Student: The target is a TSP type-1 domain of human thrombospondin type-1 domain-containing protein 7A: KYNAQPVGNWSDCILPEGKVEVLLGMKVQGDIKECGQGYRYQAMACYDQNGRLVETSRCNSHGYIEEACIIPCP

The starting antibody Fv, numbered sequentially along each chain, is: VH: EVQLVQSGAEVKKPGESLKISCKGSGYDFDSGTIGWVRQMPGKGLEWMGLIFLSNSYAEYSPSFQGQVTISADKSITTAYLQWSSLKASDTAMYYCARRERTGKKVSLSWGQGTLVTVSS VL: DIVMTQTPLSSPVTLGQPASISCRSSQSLETFSGFTYLSWLQQRPGQPPRLLIYEVSNRASGVPDRFSGSGAGTDFTLKISRVEAEDVGVYYCMQDYELPYTFGGGTKVEIK

The two are predicted to dock like this:
Amino acid sequence: KYNAQPVGNWSDCILPEGKVEVLLGMKVQGDIKECGQGYRYQAMACYDQNGRLVETSRCNSHGYIEEACIIPCP
Amino acid sequence: EVQLVQSGAEVKKPGESLKISCKGSGYDFDSGTIGWVRQMPGKGLEWMGLIFLSNSYAEYSPSFQGQVTISADKSITTAYLQWSSLKASDTAMYYCARRERTGKKVSLSWGQGTLVTVSS
Amino acid sequence: DIVMTQTPLSSPVTLGQPASISCRSSQSLETFSGFTYLSWLQQRPGQPPRLLIYEVSNRASGVPDRFSGSGAGTDFTLKISRVEAEDVGVYYCMQDYELPYTFGGGTKVEIK
Repeated sequence: KYNAQPVGNWSDCILPEGKVEVLLGMKVQGDIKECGQGYRYQAMACYDQNGRLVETSRCNSHGYIEEACIIPCP
Repeated sequence: EVQLVQSGAEVKKPGESLKISCKGSGYDFDSGTIGWVRQMPGKGLEWMGLIFLSNSYAEYSPSFQGQVTISADKSITTAYLQWSSLKASDTAMYYCARRERTGKKVSLSWGQGTLVTVSS
Repeated sequence: DIVMTQTPLSSPVTLGQPASISCRSSQSLETFSGFTYLSWLQQRPGQPPRLLIYEVSNRASGVPDRFSGSGAGTDFTLKISRVEAEDVGVYYCMQDYELPYTFGGGTKVEIK
């Protein structure tokens, strides 16, 4: 049996368009949203039943969790 | 365990105002969302909108924008759905629901429902 | 808005036999990070809805293992491996990928 537990704090709310620019290293042309629905992330560590840290795949997780959040639009 | 208790059934006339409540317990009222769902008699579920508890920001389905107000009072752990002027077509069951993530697990708790009847 | 289409509208099933419900979304429900925001709800007669499955295939707490979810992209399936009398009710798929959130039209599961 394996237990996934959070490590550290939640990230700031990240808009989907901003993550694309960061991951691709490219500027997106056209409308760039600065508000609206985004996602925040928290890293997860995976432990076996003896409390030892193991690979995150053993917990059947992405190594993080994702939660919807909002950046209010004016 | 998360519990959501809604205010009791309402019988109203067209044009009257109404504010129904959803009082929560068993969770951190400063995180997550509370949504409102309409179910007209014999019909399916319709999402009306939700409120993000962290910043009290409400979002609405376009069908309900300007028709209702969603708000929350964190001091008494209560969310609200409010009409300024009811119509007969507002007759329905109204549910509140709270989505919450704890680690990998997601829960979606539902209130018992508030029946609103609007008739002359 | 994301349109959620369920089939069938009604699923009469003999006790102990399987049931399968399909849900299709008008667009992908997968975030760039690989999470898919598709849930299944059950509404028994006279009761509020309850969560059965979240994120395509994860059973909510207290949900029997005869309920399973699968799918990817825009096509999703809820299966009940052996229908019991208590499974009678209406089942909805729901997306909470993009505001406004939306429900499928519902599938009534009934005995016989």

All structures and binding effects here are model predictions, so experiments might disagree.

Is the variant with heavy-chain K to N at position 104 and light-chain Y to A at position 37 worth pursuing?

Tutor: No, it is predicted to bind worse, so the starting design remains the parent. K104 touches target A4 and hydrogen-bonds to the C59 backbone, while Y37 lies against target Y39 and hydrogen-bonds to E66. Shorter side chains may forfeit these contacts, but the variant has no reliable pose.

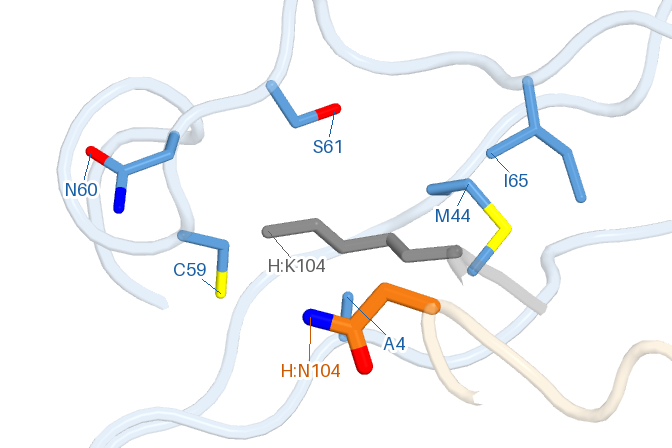
Heavy-chain K to N at position 104 near target A4 and C59, with the old side chain gray, the new orange and target residues blue. The close-ups each come from a single predicted structure, whose polar contacts are dashed; the text counts only contacts that most of the models share.

Student: Is binding worse or better with light-chain L to N at position 99?

Tutor: Neither; predicted binding is about unchanged, and the parent stays. This CDR-L3 leucine meets target Q37 through packing and a backbone hydrogen bond. Asparagine makes no lasting contact, suggesting those interactions are dispensable.

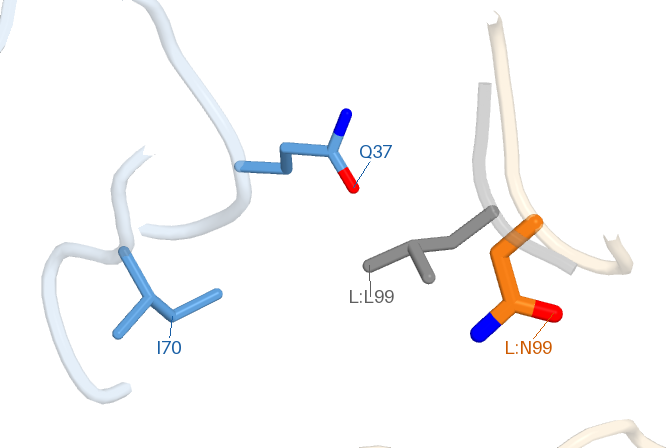
Light-chain L to N at position 99, near target Q37 and I70.

Student: How does light-chain Y to Q at position 101 rank against the parent?

Tutor: Below it in predicted binding. The tyrosine only grazes target Q37 and A68, and the variant's placement is uncertain, so contacts don't explain the loss.

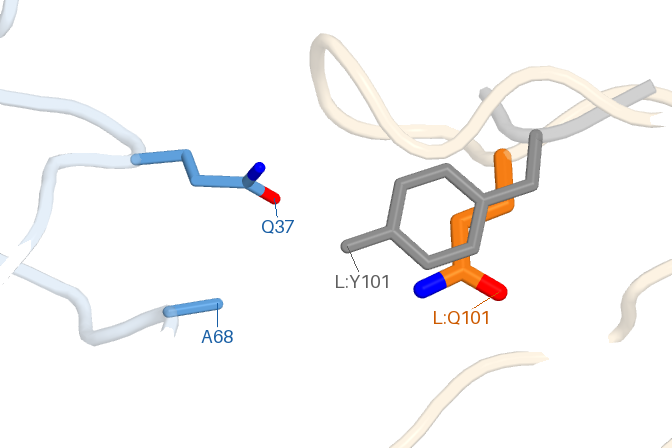
Light-chain Y to Q at position 101, near target Q37 and A68.

Student: Is light-chain F to S at position 35 a downgrade?

Tutor: Yes, a predicted downgrade. This CDR-L1 ring rests against target H62, Y64, I65 and E66. No dependable pose emerges, but a small polar serine probably cannot cover that surface.

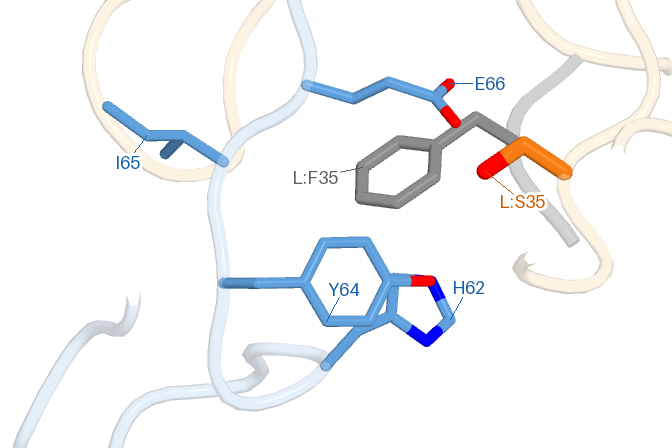
Light-chain F to S at position 35, near target H62, Y64, I65 and E66.

Student: Is light-chain Y to L at position 97 worth pursuing?

Tutor: Not for binding, which is computed to be similar. Y97 hydrogen-bonds to target Q37 and Y39 through its backbone. Leucine could do likewise, though its contacts are unresolved.

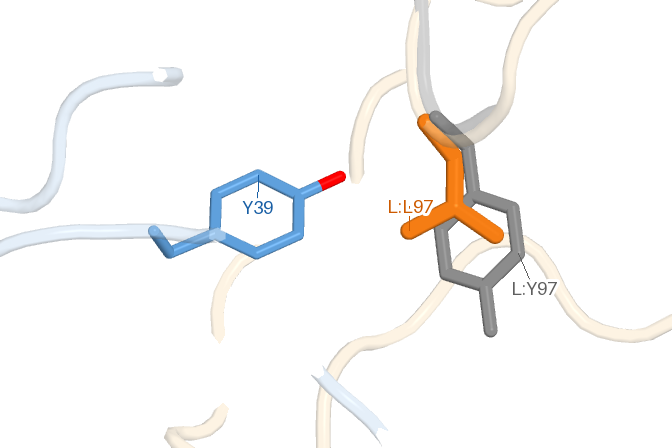
Light-chain Y to L at position 97, near target Y39.

Student: Is binding worse or better with heavy-chain Y to M at position 57 plus light-chain F to S at position 35?

Tutor: Worse, the model predicts, with no trustworthy pose. Y57 in CDR-H2 lies against target I70 and P72, but the serine mutation already hurts alone, so methionine need not be responsible.

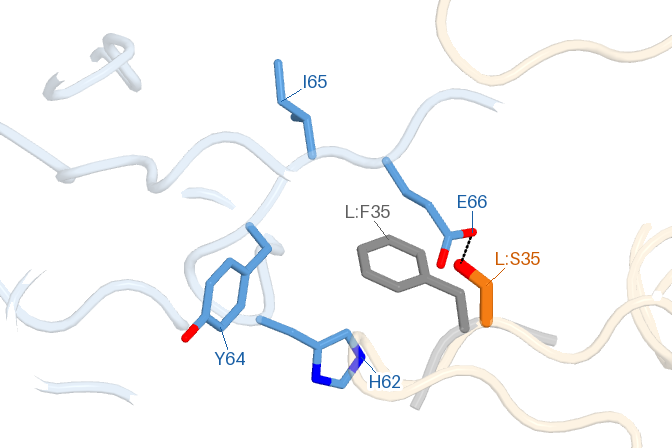
Light-chain F to S at position 35, beside target H62, Y64, I65 and E66.

Student: Where does heavy-chain K to R at position 104 with light-chain L to H at position 99 rank?

Tutor: Level with the parent in predicted binding. Whether the old contacts with target A4, C59 and Q37 survive is unclear. Arginine preserves a long, positive side chain, and position 99 already appears tolerant.

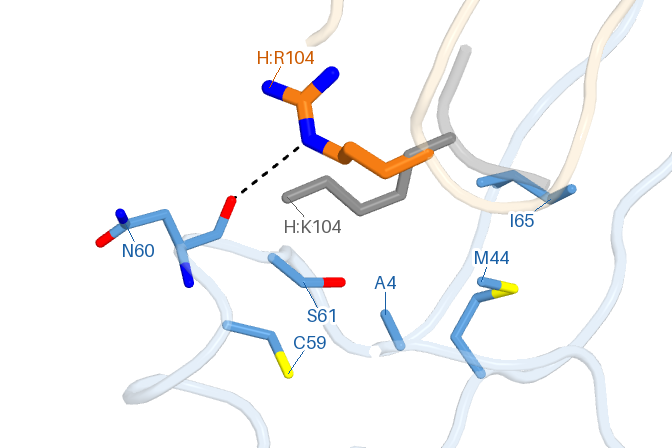
Heavy-chain K to R at position 104, near target A4 and C59.

Student: Should heavy-chain G to W at position 103 with light-chain G to T at position 34 count as a downgrade?

Tutor: Yes, binding is expected to weaken. G103 skims target M44 and I65, and G34 skims target H62. Larger residues might crowd the interface or strain the loops, but the new geometry is uncertain.

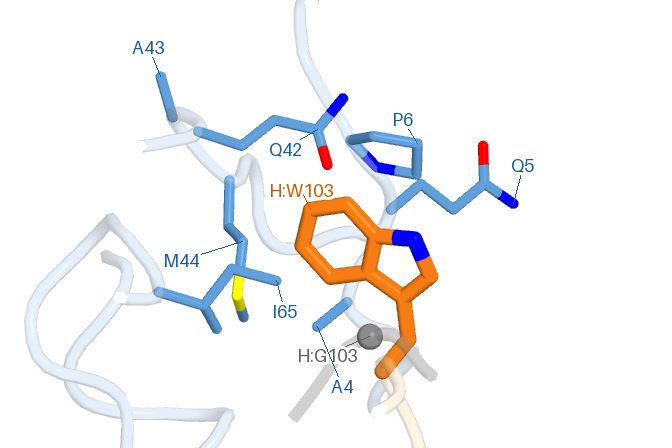
Heavy-chain G to W at position 103, near target M44 and I65.

Student: Is heavy-chain K to M at position 104 with light-chain Y to S at position 97 worth pursuing?

Tutor: Not for binding; the prediction is about unchanged, so the starting design is still the parent. Methionine trades the hydrogen bond to target C59 for added packing against S61 and I65. Serine keeps the backbone bond to target Y39 but not Q37, and heavy-chain R101 loses its bond to target E66. Gains and losses may cancel.

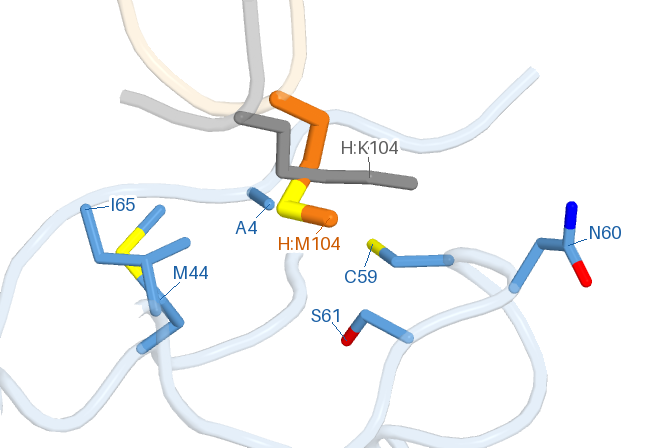
Heavy-chain K to M at position 104, near target A4, S61 and I65.

Student: Is binding worse or better with heavy-chain Y to H at position 57 and K to F at position 104?

Tutor: Better, by prediction, and this becomes the parent. Histidine keeps tyrosine's contacts with target I70 and P72. Phenylalanine, in CDR-H3, gives up lysine's hydrogen bond but spreads across target A4, M44, C59, N60 and I65. That largely nonpolar patch plausibly suits an aromatic ring, although this trial doesn't separate the mutations.

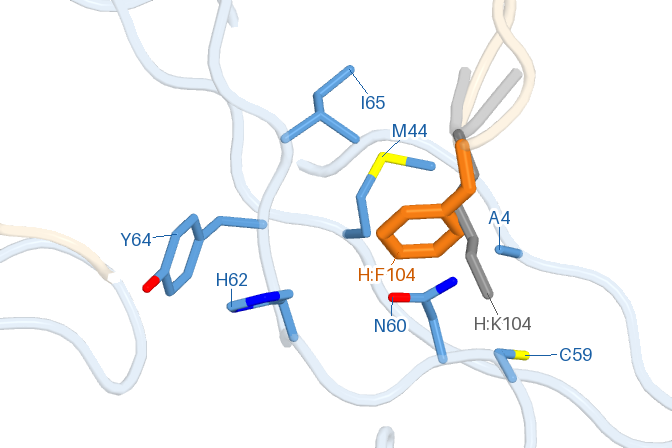
Heavy-chain K to F at position 104, near target A4, M44 and I65.

Student: How should light-chain S to A at position 33 with Y to R at position 37 be ranked?

Tutor: Above the parent in predicted binding, so both carry forward. Alanine drops serine's hydrogen bonds to target Y41 and E66 but still touches Y41. Arginine stays against target Y39, hydrogen-bonds to the E66 backbone and adds a salt bridge with its side chain. Heavy-chain R99 and R101 also gain salt bridges with target E67. Pairing positive charges with these glutamates probably helps, though neither mutation is tested alone.

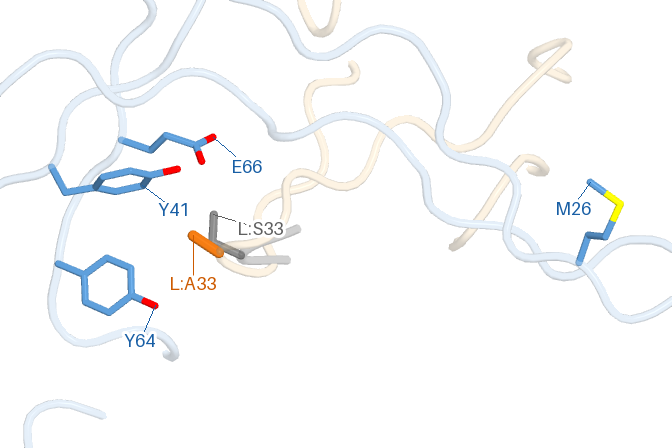
Light-chain S to A at position 33, near target Y41, Y64 and E66.

Student: Is heavy-chain F to M at position 52 a downgrade from that parent?

Tutor: No, a slight predicted upgrade, and it is kept. Phenylalanine touches target C69 and I70, methionine only I70. Heavy-chain L50 and light-chain L99 now reach I70 too, while heavy-chain H57 leaves it. The flexible side chain may let its neighbours settle around that isoleucine.

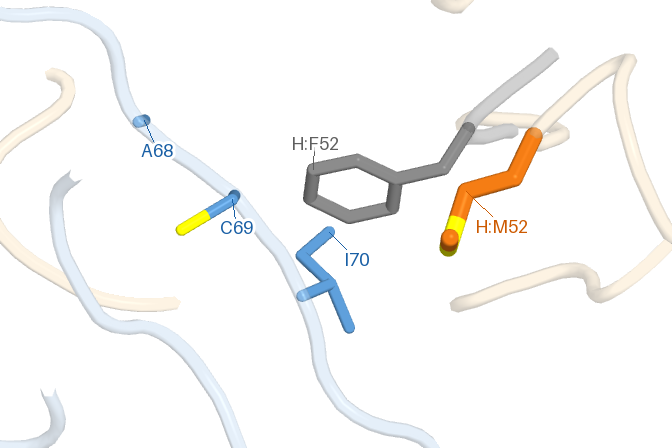
Heavy-chain F to M at position 52, near target C69 and I70.

Student: Is heavy-chain R to H at position 99 with light-chain Y to S at position 101 worth pursuing?

Tutor: No, modelled binding is worse. In the parent, R99 forms a salt bridge with target E67, and Y101 touches and hydrogen-bonds to target Q37. Neither replacement holds a stable contact, and heavy-chain R101 loses its E67 bridge too. Either mutation could be responsible.

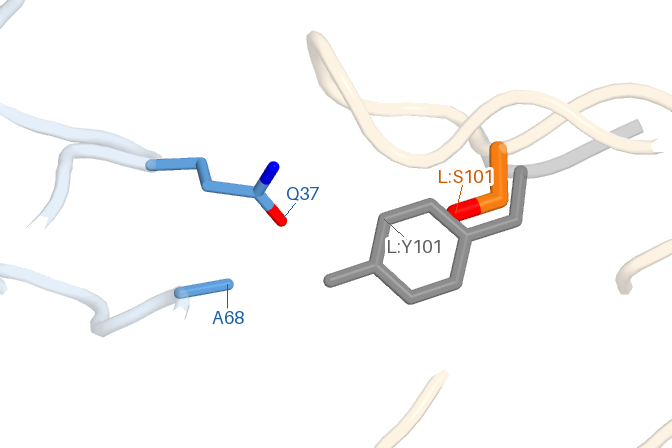
Light-chain Y to S at position 101, near target Q37 and A68.

Student: Is binding worse or better with light-chain F to V at position 32 and Y to M at position 97?

Tutor: Neither, as predicted, so the parent stays. Valine loses the ring's contacts with target I14 and Y41 and merely brushes Q29, apparently at little cost. Methionine retains both backbone bonds to target Q37 and Y39.

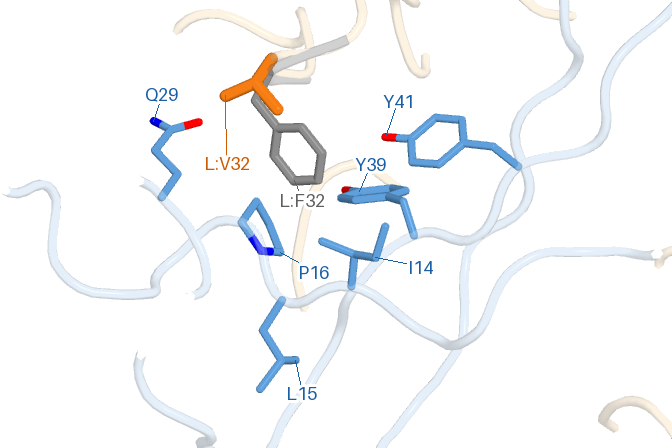
Light-chain F to V at position 32, near target I14, Q29 and Y41.

Student: How does heavy-chain R to K at position 99 with light-chain R to Y at position 37 rank?

Tutor: Below the parent in predicted binding. Tyrosine hydrogen-bonds to target E66 but cannot form arginine's salt bridge. Lysine, though positive, fails to hold target E67, and heavy-chain R101 also lets go of it. Losing these charge pairs is the likely cause, with each mutation's share unknown.

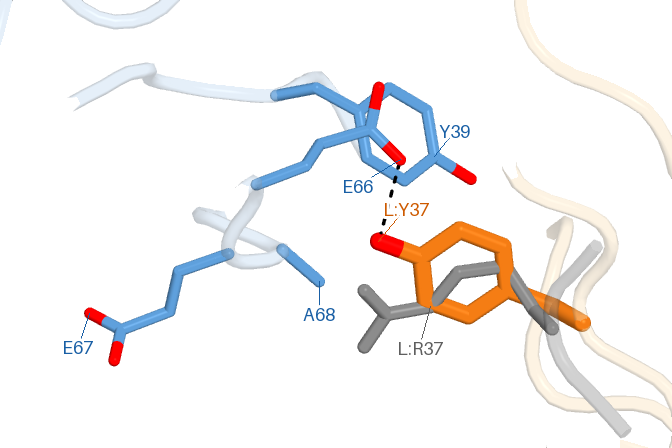
Light-chain R to Y at position 37, near target Y39, E66 and E67.

Student: Which design is best overall?

Tutor: The one carrying heavy-chain M52, H57 and F104 with light-chain A33 and R37. It is predicted to bind far better than the start, with moderate confidence in its interface: VH: EVQLVQSGAEVKKPGESLKISCKGSGYDFDSGTIGWVRQMPGKGLEWMGLIMLSNSHAEYSPSFQGQVTISADKSITTAYLQWSSLKASDTAMYYCARRERTGFKVSLSWGQGTLVTVSS VL: DIVMTQTPLSSPVTLGQPASISCRSSQSLETFAGFTRLSWLQQRPGQPPRLLIYEVSNRASGVPDRFSGSGAGTDFTLKISRVEAEDVGVYYCMQDYELPYTFGGGTKVEIK

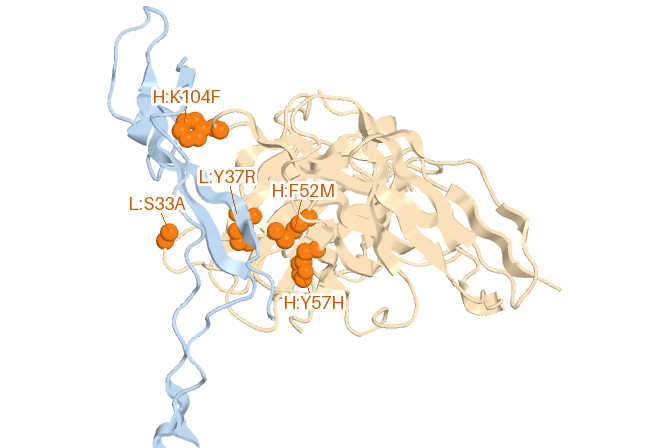
The final complex, target pale blue and binder pale orange, with side chains that differ from the start as orange spheres.

Student: What does this target want from a binder?

Tutor: The predictions favor arginines facing target E66 and E67, at light-chain 37 and heavy-chain 99 and 101. They favor aromatic rings at heavy-chain 104 and light-chain 35 around target I65, and nonpolar side chains at heavy-chain 50 and 52 against target I70. Several of these preferences rest on paired mutations or contacts alone.

Light-chain 32, 97 and 99 appear tolerant. The predictions argue against shrinking light-chain F35 to serine, replacing light-chain Y101 beside target Q37, disrupting the salt bridges, or enlarging heavy-chain G103 and light-chain G34 together.